Designing a minibinder against RecX

How do you hold on to a surface that is both charged and greasy? That is the problem posed by this site on the regulatory protein RecX from Hahella. Arginines lie close to acidic groups and exposed hydrocarbon, and a binder must pay for the water it displaces from every polar group it covers. All the structures here are computed, and each effect on binding is a model's judgment of the interface, with nothing measured.

Here is the target: MTDAQISLQDVRNSALRLLARREHSEQELREKLAQRGATAEHLDQVIAYLIEGKYLCDVRYAEMIIRRRASQGYGLRKVSYELSGKGVSRHDIQTSLEELNIDWIDVAVTTLQKKFRSPPESPLEIQKYQKFLQQKGFDFDAIKAAMEVIR

And here is the starting binder, 90 residues long: MSEEMYEQLMRALRGVPRDPDLQRQLSGDLAFDLADLRHRYEAAASDDWRLMIVAAFRDHVAEKGGIPPELRRYLVRALDRIIDDERRRR

The binder's third helix runs past the target's M64, R67, R68 and S71, while its fourth faces L16, L19, A20 and Y55. A script picks the swaps. We compare each variant with the parent sequence, meaning the best design so far, and every swapped position belongs to the binder.

Variant 1. We begin with H to Y at position 60, in the fourth helix, where the histidine just grazes the target's R21. Predicted binding is unchanged. The tyrosine lies against R21 and hydrogen bonds to it, but the binder's R40 now also sits near that positive charge, perhaps offsetting the gain. The parent stays.

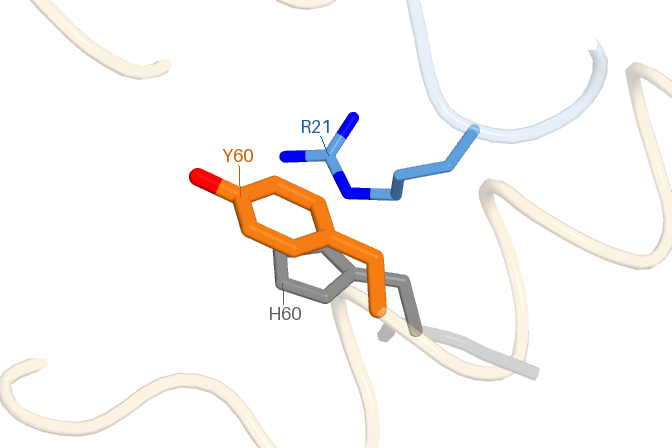
H to Y at position 60 beside the target's R21, with the old side chain gray, the new one orange and the target blue. Throughout, dashed lines are the polar contacts of just the one model drawn; the discussion ignores those that don't recur across predictions.

Variant 2. Next come R to N at position 40 and I to Y at position 53. R40, in the third helix, hydrogen bonds to the backbone of the target's A20 and R21 and rests against R22 and E23; I53, in the fourth, brushes A20. The predicted effect is strongly negative, and the model cannot place the binder reliably. Lost backbone bonds or crowding by the tyrosine could be responsible.

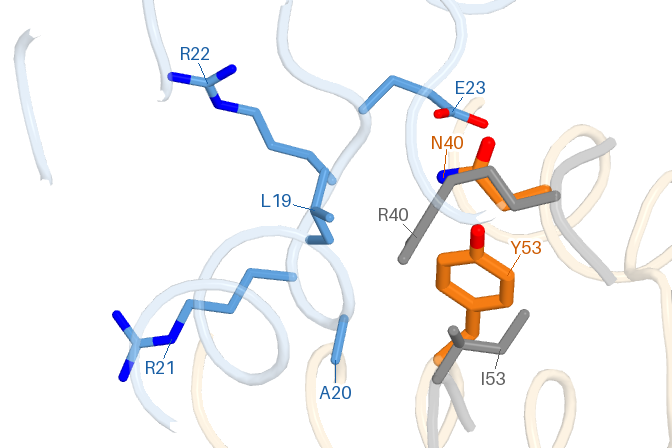
R to N at position 40 and I to Y at position 53, with the target's L19 through E23.

Variant 3. Take D to V at position 33, where the aspartate forms a salt bridge with the target's R68, and A to N at position 45, a loop residue against the target's K54. The modelled interaction gets weaker. N45 finds a hydrogen bond to the backbone of the target's G53, while V33 makes no lasting contact. The missing charge pair is a plausible cause, though the swaps are not separated.

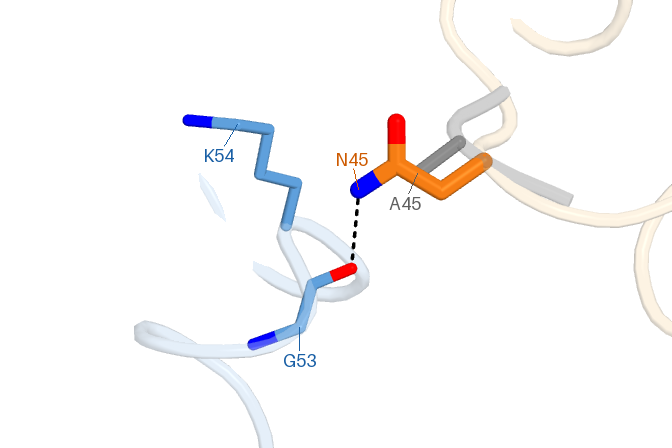
A to N at position 45, near the target's G53 and K54.

Variant 4. Now we pair A to G at position 43 with I to Y at position 53. The original residues lightly touch the target's R60 and A20, respectively. Predicted binding is greatly reduced, with no dependable placement of the binder. Both variants containing Y53 have fared this way, which casts suspicion on the bulky ring, although glycine could also loosen the third helix.

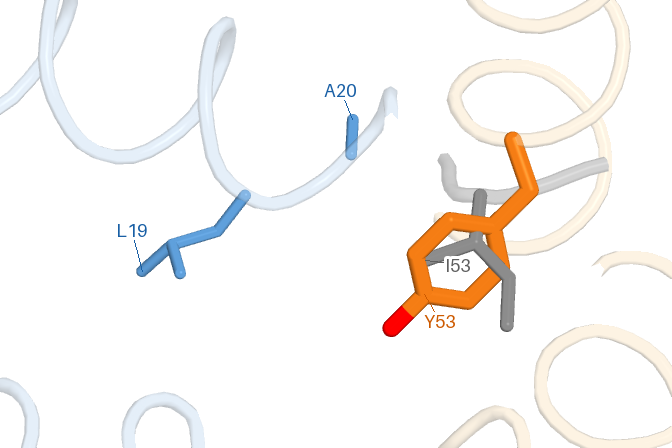
I to Y at position 53, near the target's L19 and A20.

Variant 5. The swaps are H to R at position 39 and W to R at position 49. H39 leans on the target's R67, and W49 covers its L16, L19, A20 and Y55. This variant is predicted to bind more weakly. R39 still touches R67, putting like charges together. R49 keeps A20 and Y55 and hydrogen bonds to the L16 backbone, but no longer packs against the leucines. Repulsion and poorer hydrophobic cover may both contribute.

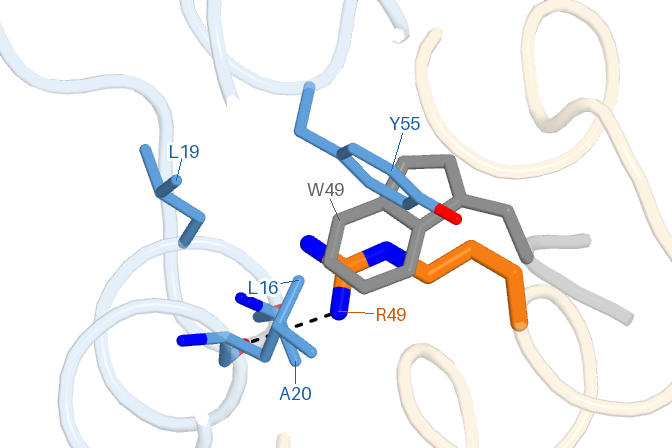
W to R at position 49, with the target's L16, L19, A20 and Y55.

Variant 6. Consider R to E at position 40, where the arginine bonds to the target's backbone at A20 and R21, with A to Q at position 45, which touches the target's K54. The pair is predicted to destabilize the complex severely, and no trustworthy arrangement emerges. Glutamate cannot donate those hydrogen bonds and would bring negative charge near the target's E23. That is a reasonable explanation, but Q45 may share the responsibility.

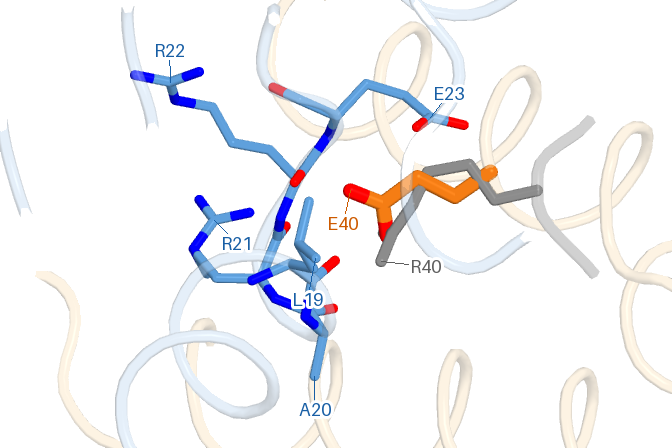
R to E at position 40, with the variant laid onto the parent's pose beside the target's L19 through E23.

Variant 7. Here we have F to Y at position 32, a third-helix ring resting on the target's S71. Predicted binding holds level. The tyrosine hydrogen bonds to S71 and also touches R68 and Q72. Elsewhere, the binder's D36 pairs with R68 and its H39 hydrogen bonds to R67. A longer set of contacts need not mean a better prediction, and the starting sequence remains the parent.

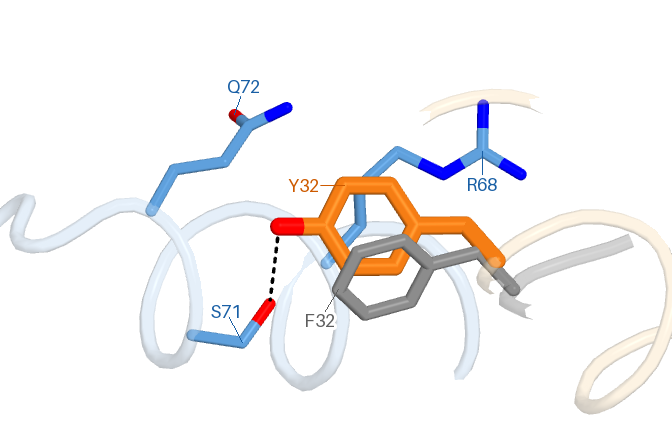
F to Y at position 32, with the target's R68, S71 and Q72.

Variant 8. This is A to D at position 35, in the third helix, where the alanine has no regular contact with the target. Predicted binding is improved, and this becomes the parent sequence. The aspartate has no regular contact either, so direct interactions do not explain the result. One possibility is longer-range attraction, since this helix faces the target's R67 and R68.

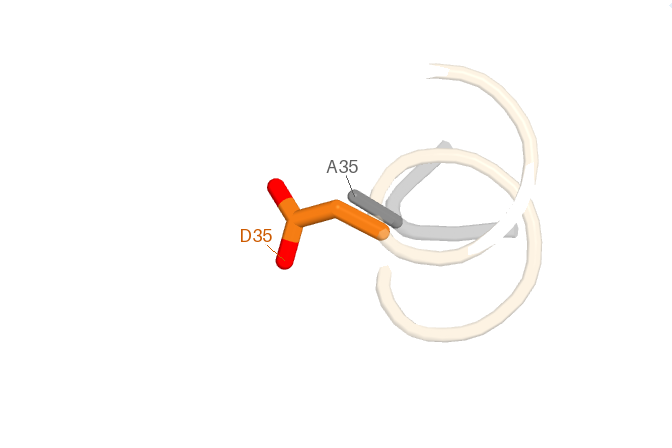
A to D at position 35, with no target residue close enough to draw.

Variant 9. Further along that helix is E to I at position 42, another residue without a persistent target contact. The predicted effect is neutral, so E42 stays. The isoleucine also stays clear of the target, but other contacts shift. The binder's D35 and H39 gain polar interactions with the target's R67, while its D29 loses a salt bridge to R68 and F32 leaves both arginines. These changes may roughly cancel.

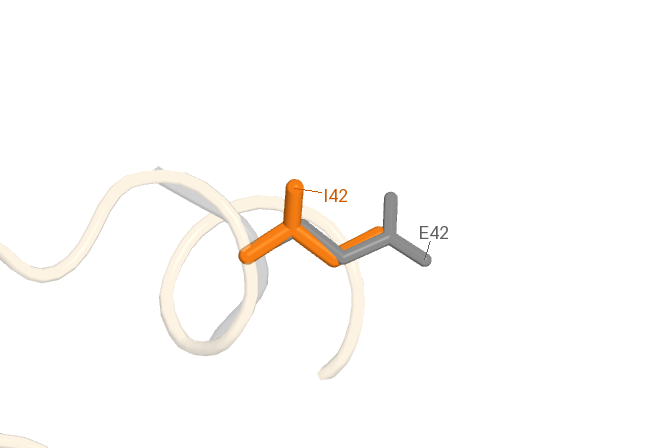
E to I at position 42, with no target residue near enough to show.

Variant 10. We try F to N at position 32. In the current parent, the ring lies against the target's M64, R67 and R68. The modelled interaction is about as strong as before, and the parent stands. N32 touches R68 and hydrogen bonds to S71. The binder's D35 pairs with R67, its D36 moves from R67 to R68 and meets M64, and its M52 leaves the target's L16. Polar contacts apparently make up for the ring.

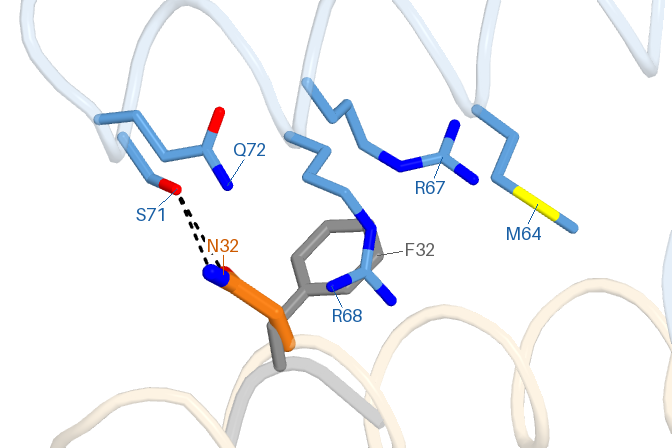
F to N at position 32, with the target's M64, R67, R68, S71 and Q72.

Variant 11. Now combine F to N at position 32 with Y to F at position 41. F32 touches the target's M64, R67 and R68; Y41, also in the third helix, has no consistent target contact. The variant is predicted to bind more tightly, and both swaps enter the parent sequence. The contacts change just as with N32 alone, and F41 stays off the interface. That comparison points to removal of the tyrosine hydroxyl, at least alongside N32, perhaps through the binder's internal packing.

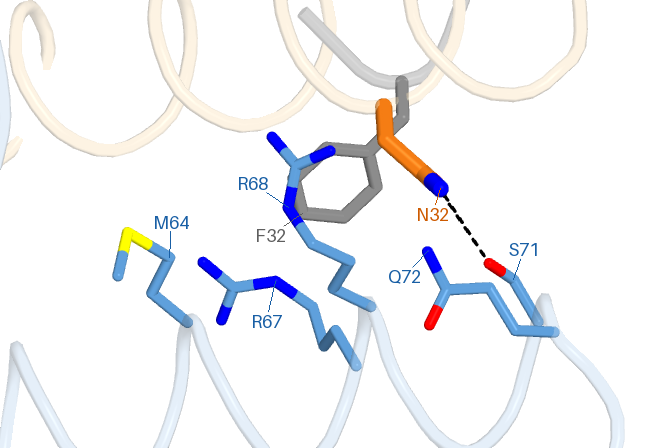
F to N at position 32, shown among the target's M64, R67, R68, S71 and Q72.

Variant 12. The next pair is R to S at position 40 and A to S at position 56. R40 now bonds to the target's backbone at L19, A20 and R21, and A56, in the fourth helix, sits against A20 and R21. Predicted binding is essentially the same, and neither swap is kept. S40 hydrogen bonds to the target's E23, S56 retains A20, and the binder's H60 settles against R21. So the arginine is replaceable here, possibly because these contacts compensate.

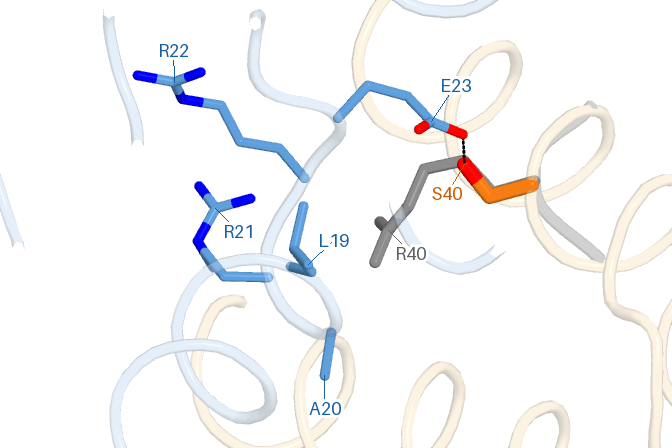
R to S at position 40, beside the target's L19 through E23.

Variant 13. Look at D to I at position 29, where the third helix makes a salt bridge to the target's R68. Predicted binding is reduced. The isoleucine finds no stable partner on the target. Because this swap comes alone, it is our clearest evidence that an acid here is useful, probably by complementing R68.

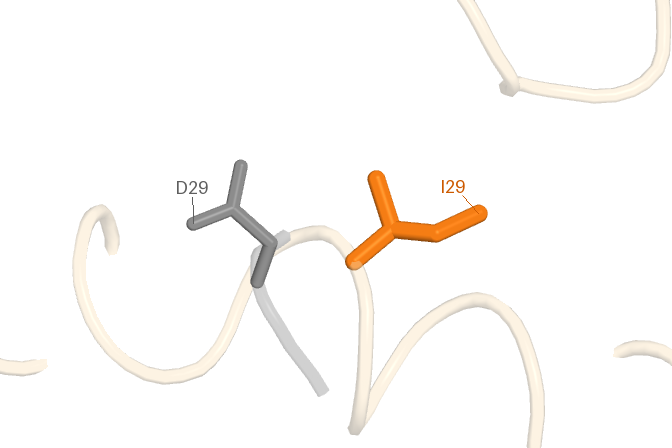
D to I at position 29, with the old binder laid onto the new pose and no target residue close enough to draw.

Variant 14. We turn to D to N at position 36 and A to E at position 43. D36 touches the target's M64 and pairs with R68, while A43 skims the target's R60. The predicted effect is negative. N36 keeps M64 but loses the salt bridge; E43 reaches R60 but approaches the target's acidic E23 and E63. The binder's D35 loses R67, and its R40 trades the R21 backbone bond for a salt bridge to E23. Lost attraction and new repulsion are both candidates.

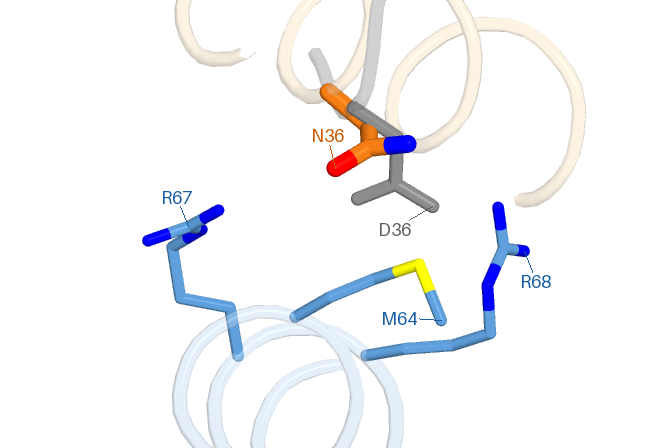
D to N at position 36, with the target's M64, R67 and R68.

Variant 15. Here D to N at position 36 comes with I to V at position 53. The aspartate meets the target's M64 and R68, and the isoleucine only grazes A20. The modelled interaction gets much weaker. N36 keeps M64 and hydrogen bonds to R67, but its link to R68 is gone, as are those of the binder's D29 and N32. N32 also loses S71, although R40 gains contacts with the target's A20 and E23. V53 still grazes A20. Neutralizing position 36 may unsettle the network around R68, and the smaller valine may add a cost within the binder.

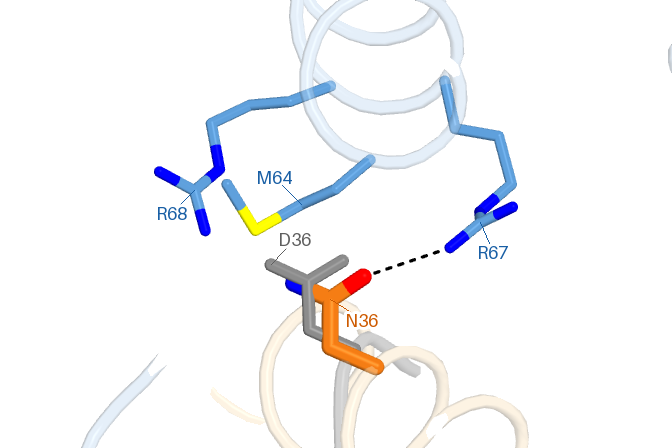
D to N at position 36, near the target's M64, R67 and R68.

Variant 16. In the loop, we try A to S at position 45, which in this parent lightly touches the target's G53. Predicted binding shows no real change, so the alanine stays. The serine hydrogen bonds to the G53 backbone, but that bond may be worth little more than the bonds to water it replaces.

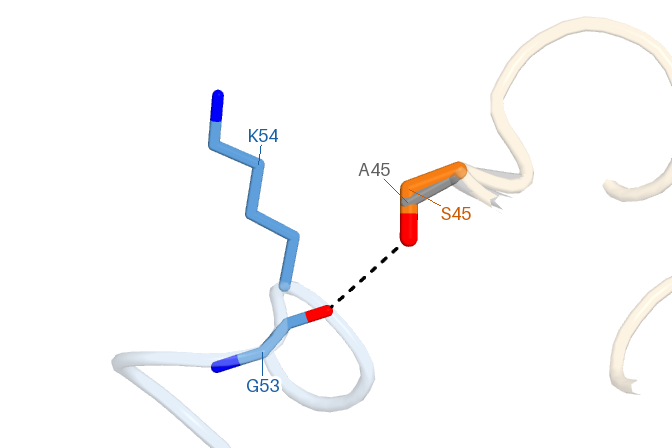
A to S at position 45, near the target's G53 and K54.

Variant 17. Take D to N at position 29, the partner of the target's R68, with I to L at position 53, at the edge of the target's A20. Together they are predicted to destabilize the complex. N29 makes no sustained contact, L53 packs more fully on A20, and the binder's R40 exchanges its R21 backbone bond for a salt bridge with E23. Losing the charge at position 29 fits variant 13, though leucine may contribute.

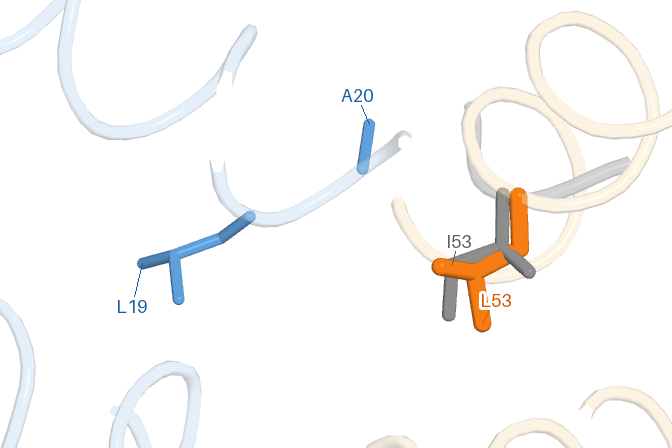
I to L at position 53, with the target's L19 and A20.

Variant 18. The swaps are R to K at position 40 and A to N at position 43. R40 bonds to the target's backbone from L19 to R21, and A43 barely reaches R60. Predicted binding is unchanged, and the parent is retained. K40 keeps the L19 bond, touches A20 and R22, and forms a salt bridge with E23, but sits near the positive R60, which N43 now contacts. Gains and losses seem to balance.

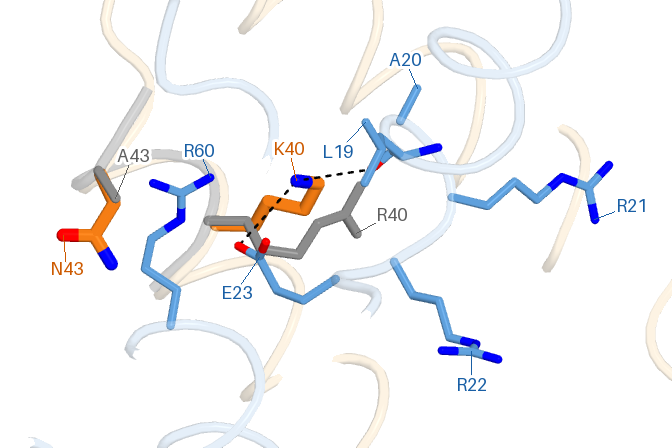
R to K at position 40 and A to N at position 43, with the target's L19 through E23 and R60.

The best design overall is variant 11, which is predicted to bind more tightly than the start and has a confidently modelled interface. It carries F to N at position 32, A to D at position 35 and Y to F at position 41.

Its sequence is: MSEEMYEQLMRALRGVPRDPDLQRQLSGDLANDLDDLRHRFEAAASDDWRLMIVAAFRDHVAEKGGIPPELRRYLVRALDRIIDDERRRR

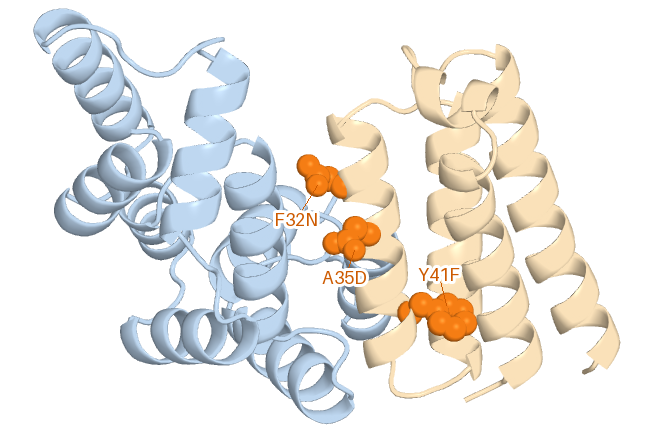
The final complex, with the target pale blue, the binder pale orange and the side chains that differ from the start as orange spheres.

So what does this target want? The predictions favor an acidic third helix opposite its arginines. In the final model, the binder's D29, D33 and D36 pair with R68, and D35 pairs with R67. Positions 29 and 35 have support from single swaps; the case for 33 and 36 rests on paired ones. H39 hydrogen bonds to R67, and position 32 accepts either an aromatic ring or an asparagine reaching S71. Behind the interface, phenylalanine is favored at position 41 alongside N32.

At the other end, the binder's W49 covers the target's L16, L19, A20 and Y55, suggesting a need for a large hydrophobic side chain, and its small A56 fits against A20 and R21. Position 40 appears to suit a hydrogen bond donor that reaches the target's backbone or E23: arginine, lysine and serine fare similarly in the combinations tried.

The predictions argue against removing the acids that face R68. More tentatively, since these swaps all came in pairs, they disfavor arginine at binder positions 39 and 49, asparagine or glutamate at 40, glutamate at 43, and replacing I53, especially with tyrosine.